How does a small protein grip a surface that mixes charged side chains, which are costly to pull out of water, with small nonpolar ones that offer little to hold? This largely helical site on RNA 2',3'-cyclic phosphodiesterase from Burkholderiales poses that problem to a 63-residue minibinder. All structures and binding changes here are computed, and none is confirmed by measurement.

Target sequence: MSAHAPLAPPTQRLFLALWPDDRIRVQIAAHADDWRWPHECARYSPQDWHVTLHFLGNVDADRVPDIATAADLPCPPFELVLDQPQLWPRGLAVLCTTQLPPELRALHARLGQALRGLGLPLETRPYQAHVTLARHAAAASPPAVAAPVVWPVRGFALVASSRDKAQRYRVLRQYGG

Starting binder: MDFEEYKKLMLSLGFELVATRIIYDGNKRIRFVFQSKKGDFYLLDVTEKKGKYYPRLRKVDLR

Co-folded model of the target and the binder:
Amino acid sequence: MSAHAPLAPPTQRLFLALWPDDRIRVQIAAHADDWRWPHECARYSPQDWHVTLHFLGNVDADRVPDIATAADLPCPPFELVLDQPQLWPRGLAVLCTTQLPPELRALHARLGQALRGLGLPLETRPYQAHVTLARHAAAASPPAVAAPVVWPVRGFALVASSRDKAQRYRVLRQYGG
Amino acid sequence: MDFEEYKKLMLSLGFELVATRIIYDGNKRIRFVFQSKKGDFYLLDVTEKKGKYYPRLRKVDLR
């Protein structure tokens, strides 16, 4: 075997997200507790809750430093209010916002521009800020009157996902302040 | 005890108020989120119905 024969490059499955602390997680947990969850629902652990900004997919691991640098953009503080429980297609139970903050829209757009500048293929559908609460949840019932989650956003994170059930997500870098 | 008196009781026991949410579900309900000195989170829901106040306190599991 020649020492120069290429091996498949290692990859990382990456996304950018608003990542909650425990003060936000407790509010999401209280909201989720007001739902009715049939047994078949696959609920996400509180430690896995987040609001995705951009899904990057599988990227070559040697690109991660450039991606992390490009994502290092300012995040002026703003408030995100998650107040709209919904059932989405393919059995997703989610908590959305009725009013996307202009600051979040701007952050999402600036990050998208930076990542596309690196040649990353990004989602083109309109951005819908949400927390996913459960899969297989078509028969779940949201509360009629939802207690809102009020999230003072001060930053965001670059996150790697894996198939390791003990640790689905690993925060690689945090931005903002 | 009314909403404010229940809130003050929890504060006097050393809990820190983290969040307050007003919930309208036919009756006025206020949800207080508290953190204990040990760092655990608690929900106190106080529901007002016909001038009477009904508390429900529970610990939040974030695991």

Each design makes a mutation in the parent sequence, the best binder so far.

## Design 1: Arg21Phe

Problem: Binder Arg21, in the first strand, hydrogen-bonds to target Gln27 and the Pro148 backbone, and lies against Pro148 and Val150. Is Arg21Phe an improvement over the parent sequence?

Solution: No, it is a predicted step backward, with no reliable bound arrangement. Phenylalanine probably cannot replace arginine's polar interactions.

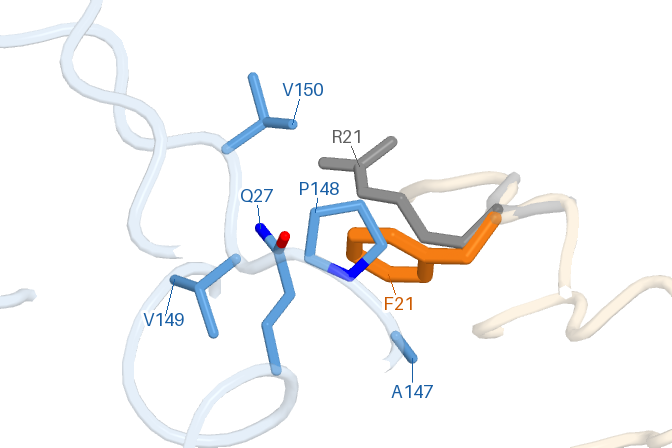
Arg21Phe laid onto the parent's pose near target Gln27 and Pro148, with the old side chain gray, the new orange and target residues blue. Throughout, dashed lines are the polar contacts of just the one model drawn; the text counts only contacts that most of the models share.

## Design 2: Arg63Tyr

Problem: The binder's terminal Arg63 grazes target Ser45 and Pro46. Would ordering Arg63Tyr give a better binder?

Solution: No, an equivalent one is predicted. Tyrosine hydrogen-bonds to target Asp22 and rests against Gln47, but contacts at a chain end may be worth little.

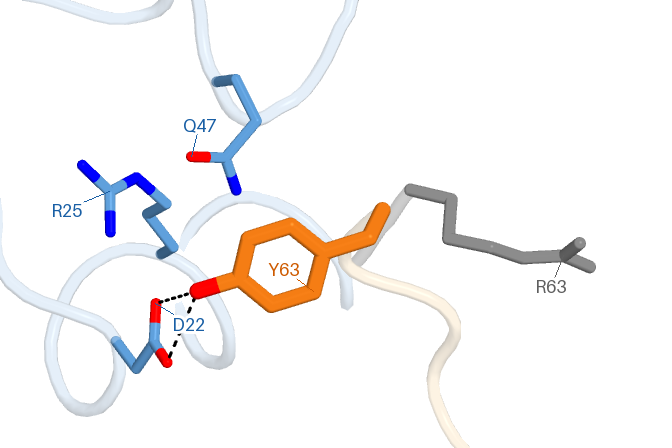
Arg63Tyr with target Asp22, Arg25 and Gln47.

## Design 3: Asp25Asn

Problem: Binder loop residue Asp25 rests on target Val145. Is binding with Asp25Asn tighter, looser or the same?

Solution: About the same, as modelled. Asparagine only brushes target Ala144 and Val145. Binder Ile23 gains contact with target Val145, and binder Arg56 pairs with target Asp33, without evident benefit.

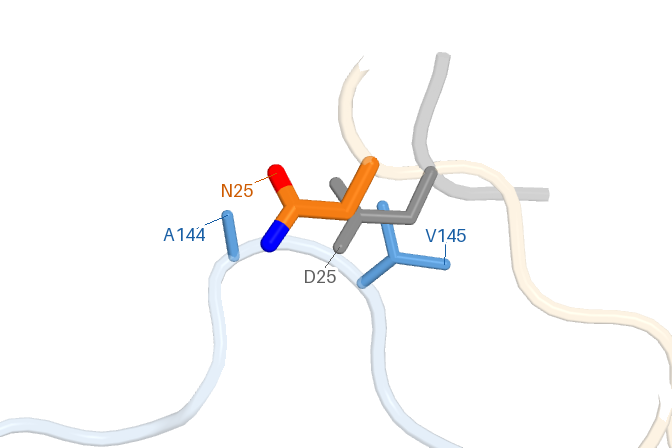
Asp25Asn with target Ala144 and Val145.

## Design 4: Val60Trp

Problem: Val60, in a binder loop, sits against target Val26. Does Val60Trp improve on the parent sequence?

Solution: No, the prediction is a step backward, and the binder's placement becomes uncertain. The indole ring may be too bulky here.

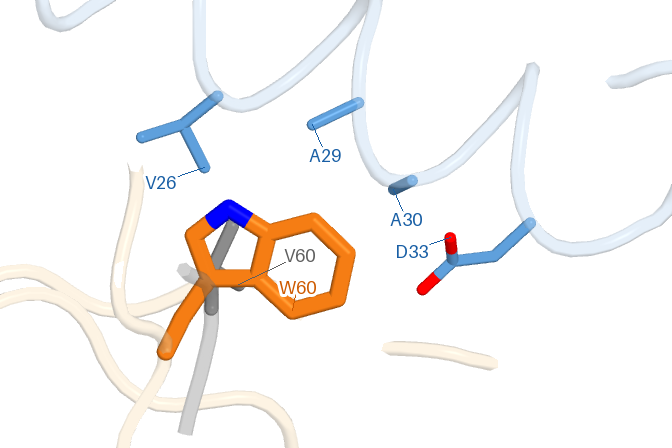
Val60Trp with target Val26, Ala29, Ala30 and Asp33.

## Design 5: Tyr24Phe

Problem: Tyr24, in the binder's first strand, skims target Val145. Would Tyr24Phe be a better binder to order?

Solution: No, it is expected to be equivalent. Phenylalanine keeps the same marginal contact, suggesting that the hydroxyl contributes little.

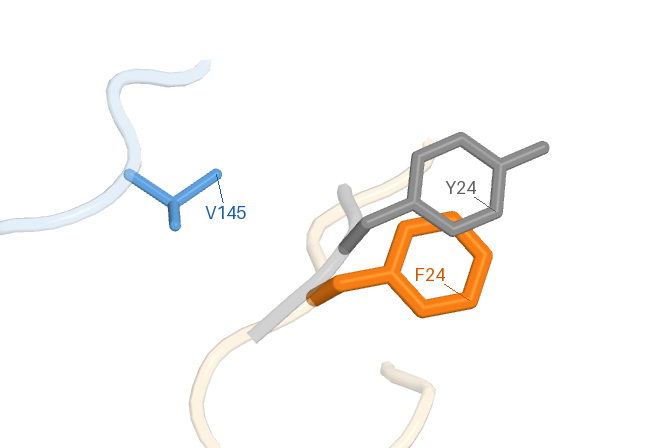
Tyr24Phe with target Val145.

## Design 6: Leu62Ile

Problem: Binder loop residue Leu62 lies against target Asp22 and Arg25, and its backbone hydrogen-bonds to Gln47. What is the verdict on Leu62Ile: tighter, looser or the same?

Solution: Predicted binding is about the same. Isoleucine keeps these contacts and adds target Val26, so either isomer seems to fit.

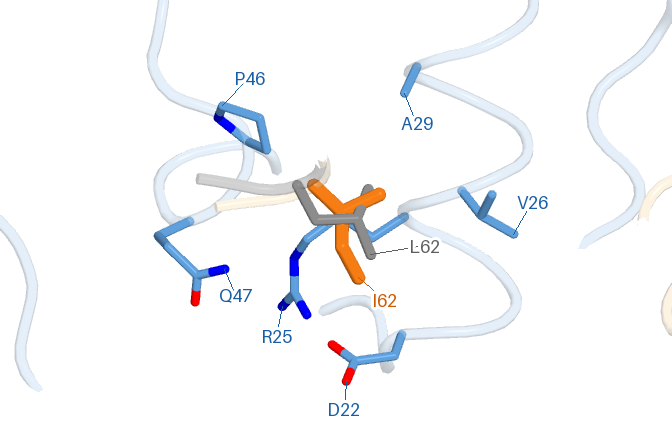
Leu62Ile with target Asp22, Arg25, Val26 and Gln47.

## Design 7: Arg21Trp

Problem: Binder Arg21 still links target Gln27 to the Pro148 backbone. Is Arg21Trp an improvement?

Solution: No, it is a computed step backward, without a dependable bound structure. Both aromatic replacements fare worse, suggesting a need for a flexible hydrogen-bond donor.

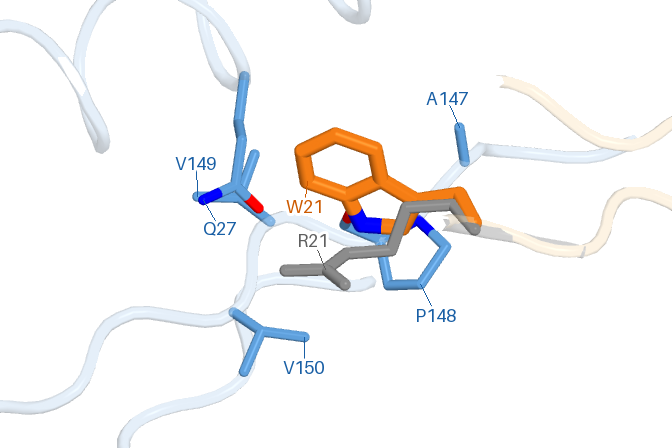
Arg21Trp laid onto the parent's pose near target Gln27 and Pro148.

## Design 8: Leu43Phe

Problem: Leu43, in the binder's third strand, contacts target Ala30. Would ordering Leu43Phe give a better binder?

Solution: Yes, a far better one is predicted, and it becomes the parent sequence. Phenylalanine stays on target Ala30, and binder Ala19 meets target Gln27. Binder Arg21 shifts onto target Ala30 and His31, giving up its Gln27 hydrogen bond and its packing against Pro148 and Val150. The broad ring probably covers the helix better where alanine leaves room.

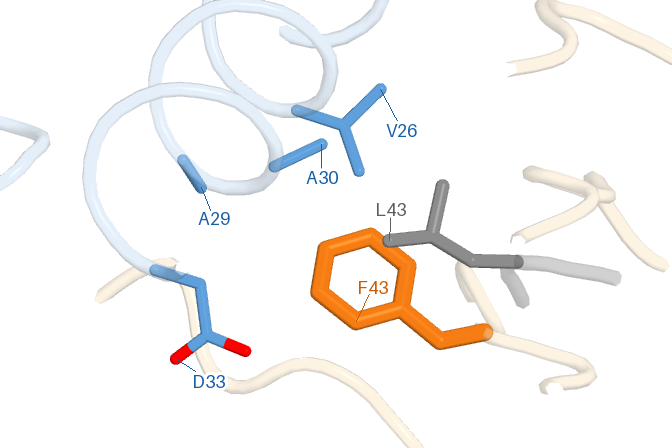
Leu43Phe with target Val26, Ala29, Ala30 and Asp33.

## Design 9: Ile23His

Problem: Ile23, in the binder's first strand, now lies against target Asp34. Does Ile23His make binding tighter, looser or the same?

Solution: Tighter, by prediction, and the mutation is carried forward. Histidine keeps the contact and adds a hydrogen bond to Asp34, whose carboxylate likely prefers a polar neighbor to a hydrocarbon.

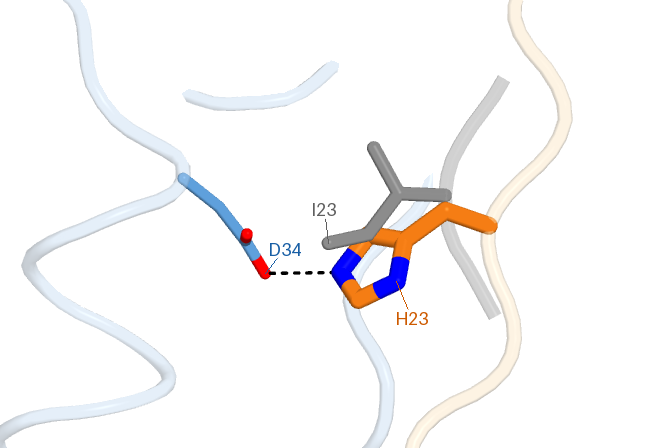
Ile23His with target Asp34.

## Design 10: Gln35Ile

Problem: Gln35, in the binder's second strand, hydrogen-bonds to target Arg23. Is Gln35Ile an improvement?

Solution: No, it is a large predicted step backward. Isoleucine hardly reaches Arg23 and cannot accept its hydrogen bond, probably leaving the charged group less well satisfied.

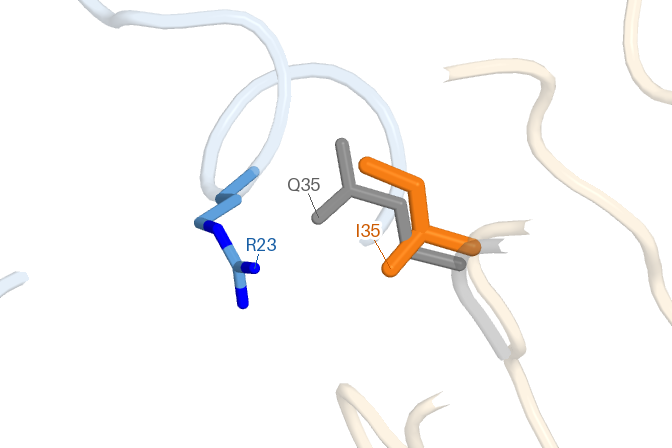
Gln35Ile with target Arg23.

## Design 11: Arg58Lys

Problem: Arg58, in the binder's fourth strand, forms a salt bridge with target Asp33. Would Arg58Lys give a better binder?

Solution: No, an equivalent one is expected. Lysine makes no lasting target contact, so the direct bridge seems dispensable, at least while the positive charge remains.

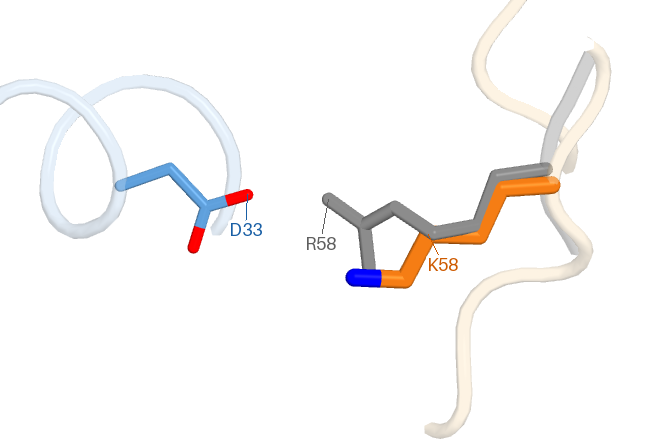
Arg58Lys with target Asp33.

## Design 12: Leu17Tyr

Problem: Leu17, in the binder's first strand, only grazes target Arg23. Is binding with Leu17Tyr tighter, looser or the same?

Solution: Far looser, as computed. Tyrosine grazes the same residue, so the contacts do not explain the result.

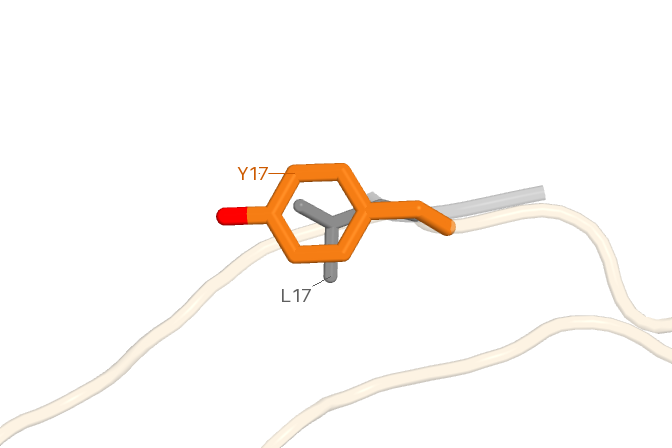
Leu17Tyr, with no target residue near enough to draw.

## Design 13: Phe43Ile

Problem: Binder Phe43 now covers target Val26, Ala29 and Ala30. Does Phe43Ile improve on the parent sequence?

Solution: No, the prediction is a large step backward. Isoleucine reaches only Ala30. Binder Arg21 leaves target Ala30, His31 and Asp34 and returns to Gln27 and Pro148. This resembles the arrangement with leucine, suggesting that the ring helps set how the binder sits.

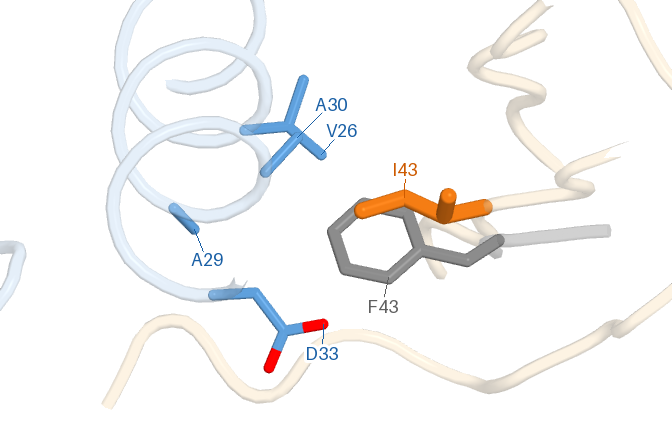
Phe43Ile with target Val26, Ala29, Ala30 and Asp33.

## Design 14: Arg31Lys

Problem: Arg31, in the binder's second strand, currently forms a salt bridge with target Asp33. Would ordering Arg31Lys give a better binder?

Solution: Yes, a better one is predicted, and it becomes the parent sequence. Lysine bridges target Asp33 and Asp34 and lies against Ala30. Binder Arg21 trades its salt bridge with target Asp34 for a hydrogen bond to the Pro148 backbone. Target Asp33 also gains contact with binder Phe43, though it sits near the like charge of binder Asp45. Lysine's compact tip may fit better between the target's carboxylates.

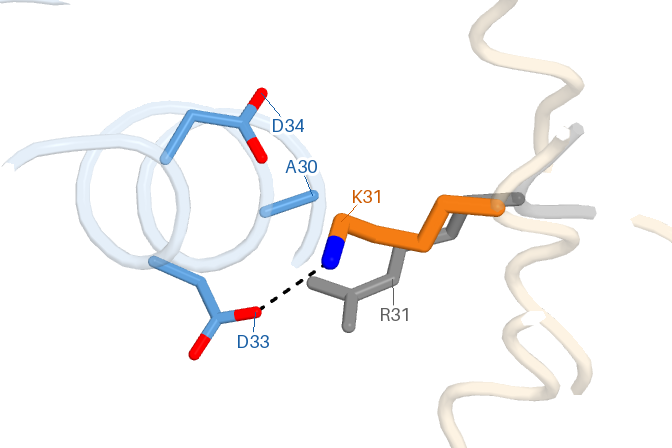
Arg31Lys with target Ala30, Asp33 and Asp34.

## Design 15: Arg58His

Problem: Binder Arg58 still pairs with target Asp33. What is the verdict on Arg58His: tighter, looser or the same?

Solution: Looser, as modelled. Histidine has no persistent target contact, but neither does the tolerated lysine. The difference may be that histidine is mostly uncharged, although the two designs have different parents.

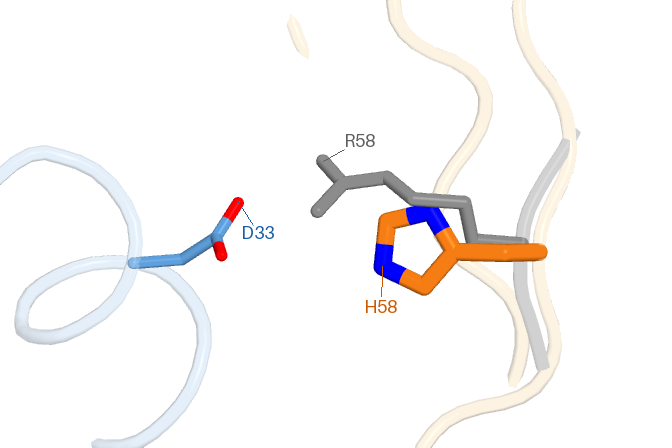
Arg58His with target Asp33.

## Design 16: His23Asn

Problem: Binder His23 rests against target Asp34 and hydrogen-bonds to it. Is His23Asn an improvement?

Solution: No, it is predicted to be on par, so histidine stays. Asparagine keeps the hydrogen bond without the packing, suggesting that the bond matters more.

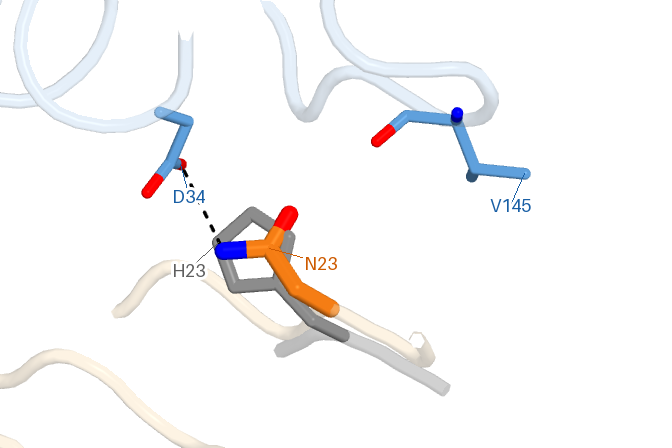
His23Asn with target Asp34 and Val145.

## What the predictions favor

The best design carries Ile23His/Arg31Lys/Leu43Phe. Its interface is confidently modelled, and it is predicted to bind far better than the starting binder.

Final binder: MDFEEYKKLMLSLGFELVATRIHYDGNKRIKFVFQSKKGDFYFLDVTEKKGKYYPRLRKVDLR

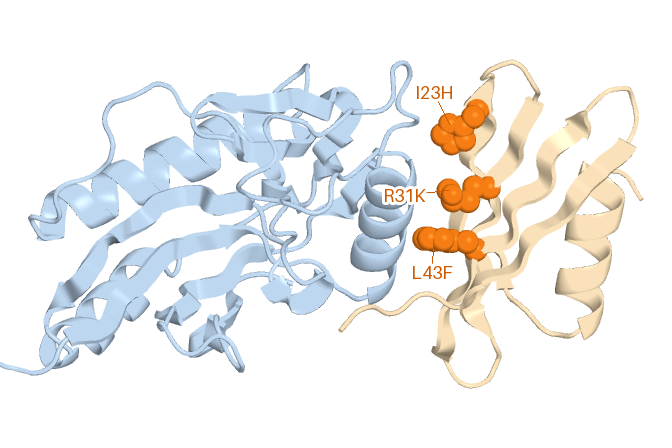
The final complex, with the target pale blue, the binder pale orange and the mutated side chains as orange spheres.

The predictions favor a nonpolar center edged with matched polar groups. At binder position 43, phenylalanine over target Ala29 and Ala30 does far better than leucine or isoleucine. Binder Val33, Phe41, Val60 and Leu62 surround target Val26, though the first two are untested.

Facing target Asp33 and Asp34, the binder does best with lysine at 31, a hydrogen-bond donor at 23 and a positive side chain at 58. Binder Gln35 is worth keeping for target Arg23, as is binder Arg21 for the backbone of target Ala147 and Pro148. The changes tried at binder positions 24, 25, 62 and 63 make little difference. The predictions argue against aromatic rings at 21, tryptophan at 60, isoleucine at 35 or 43, histidine at 58 and tyrosine at 17.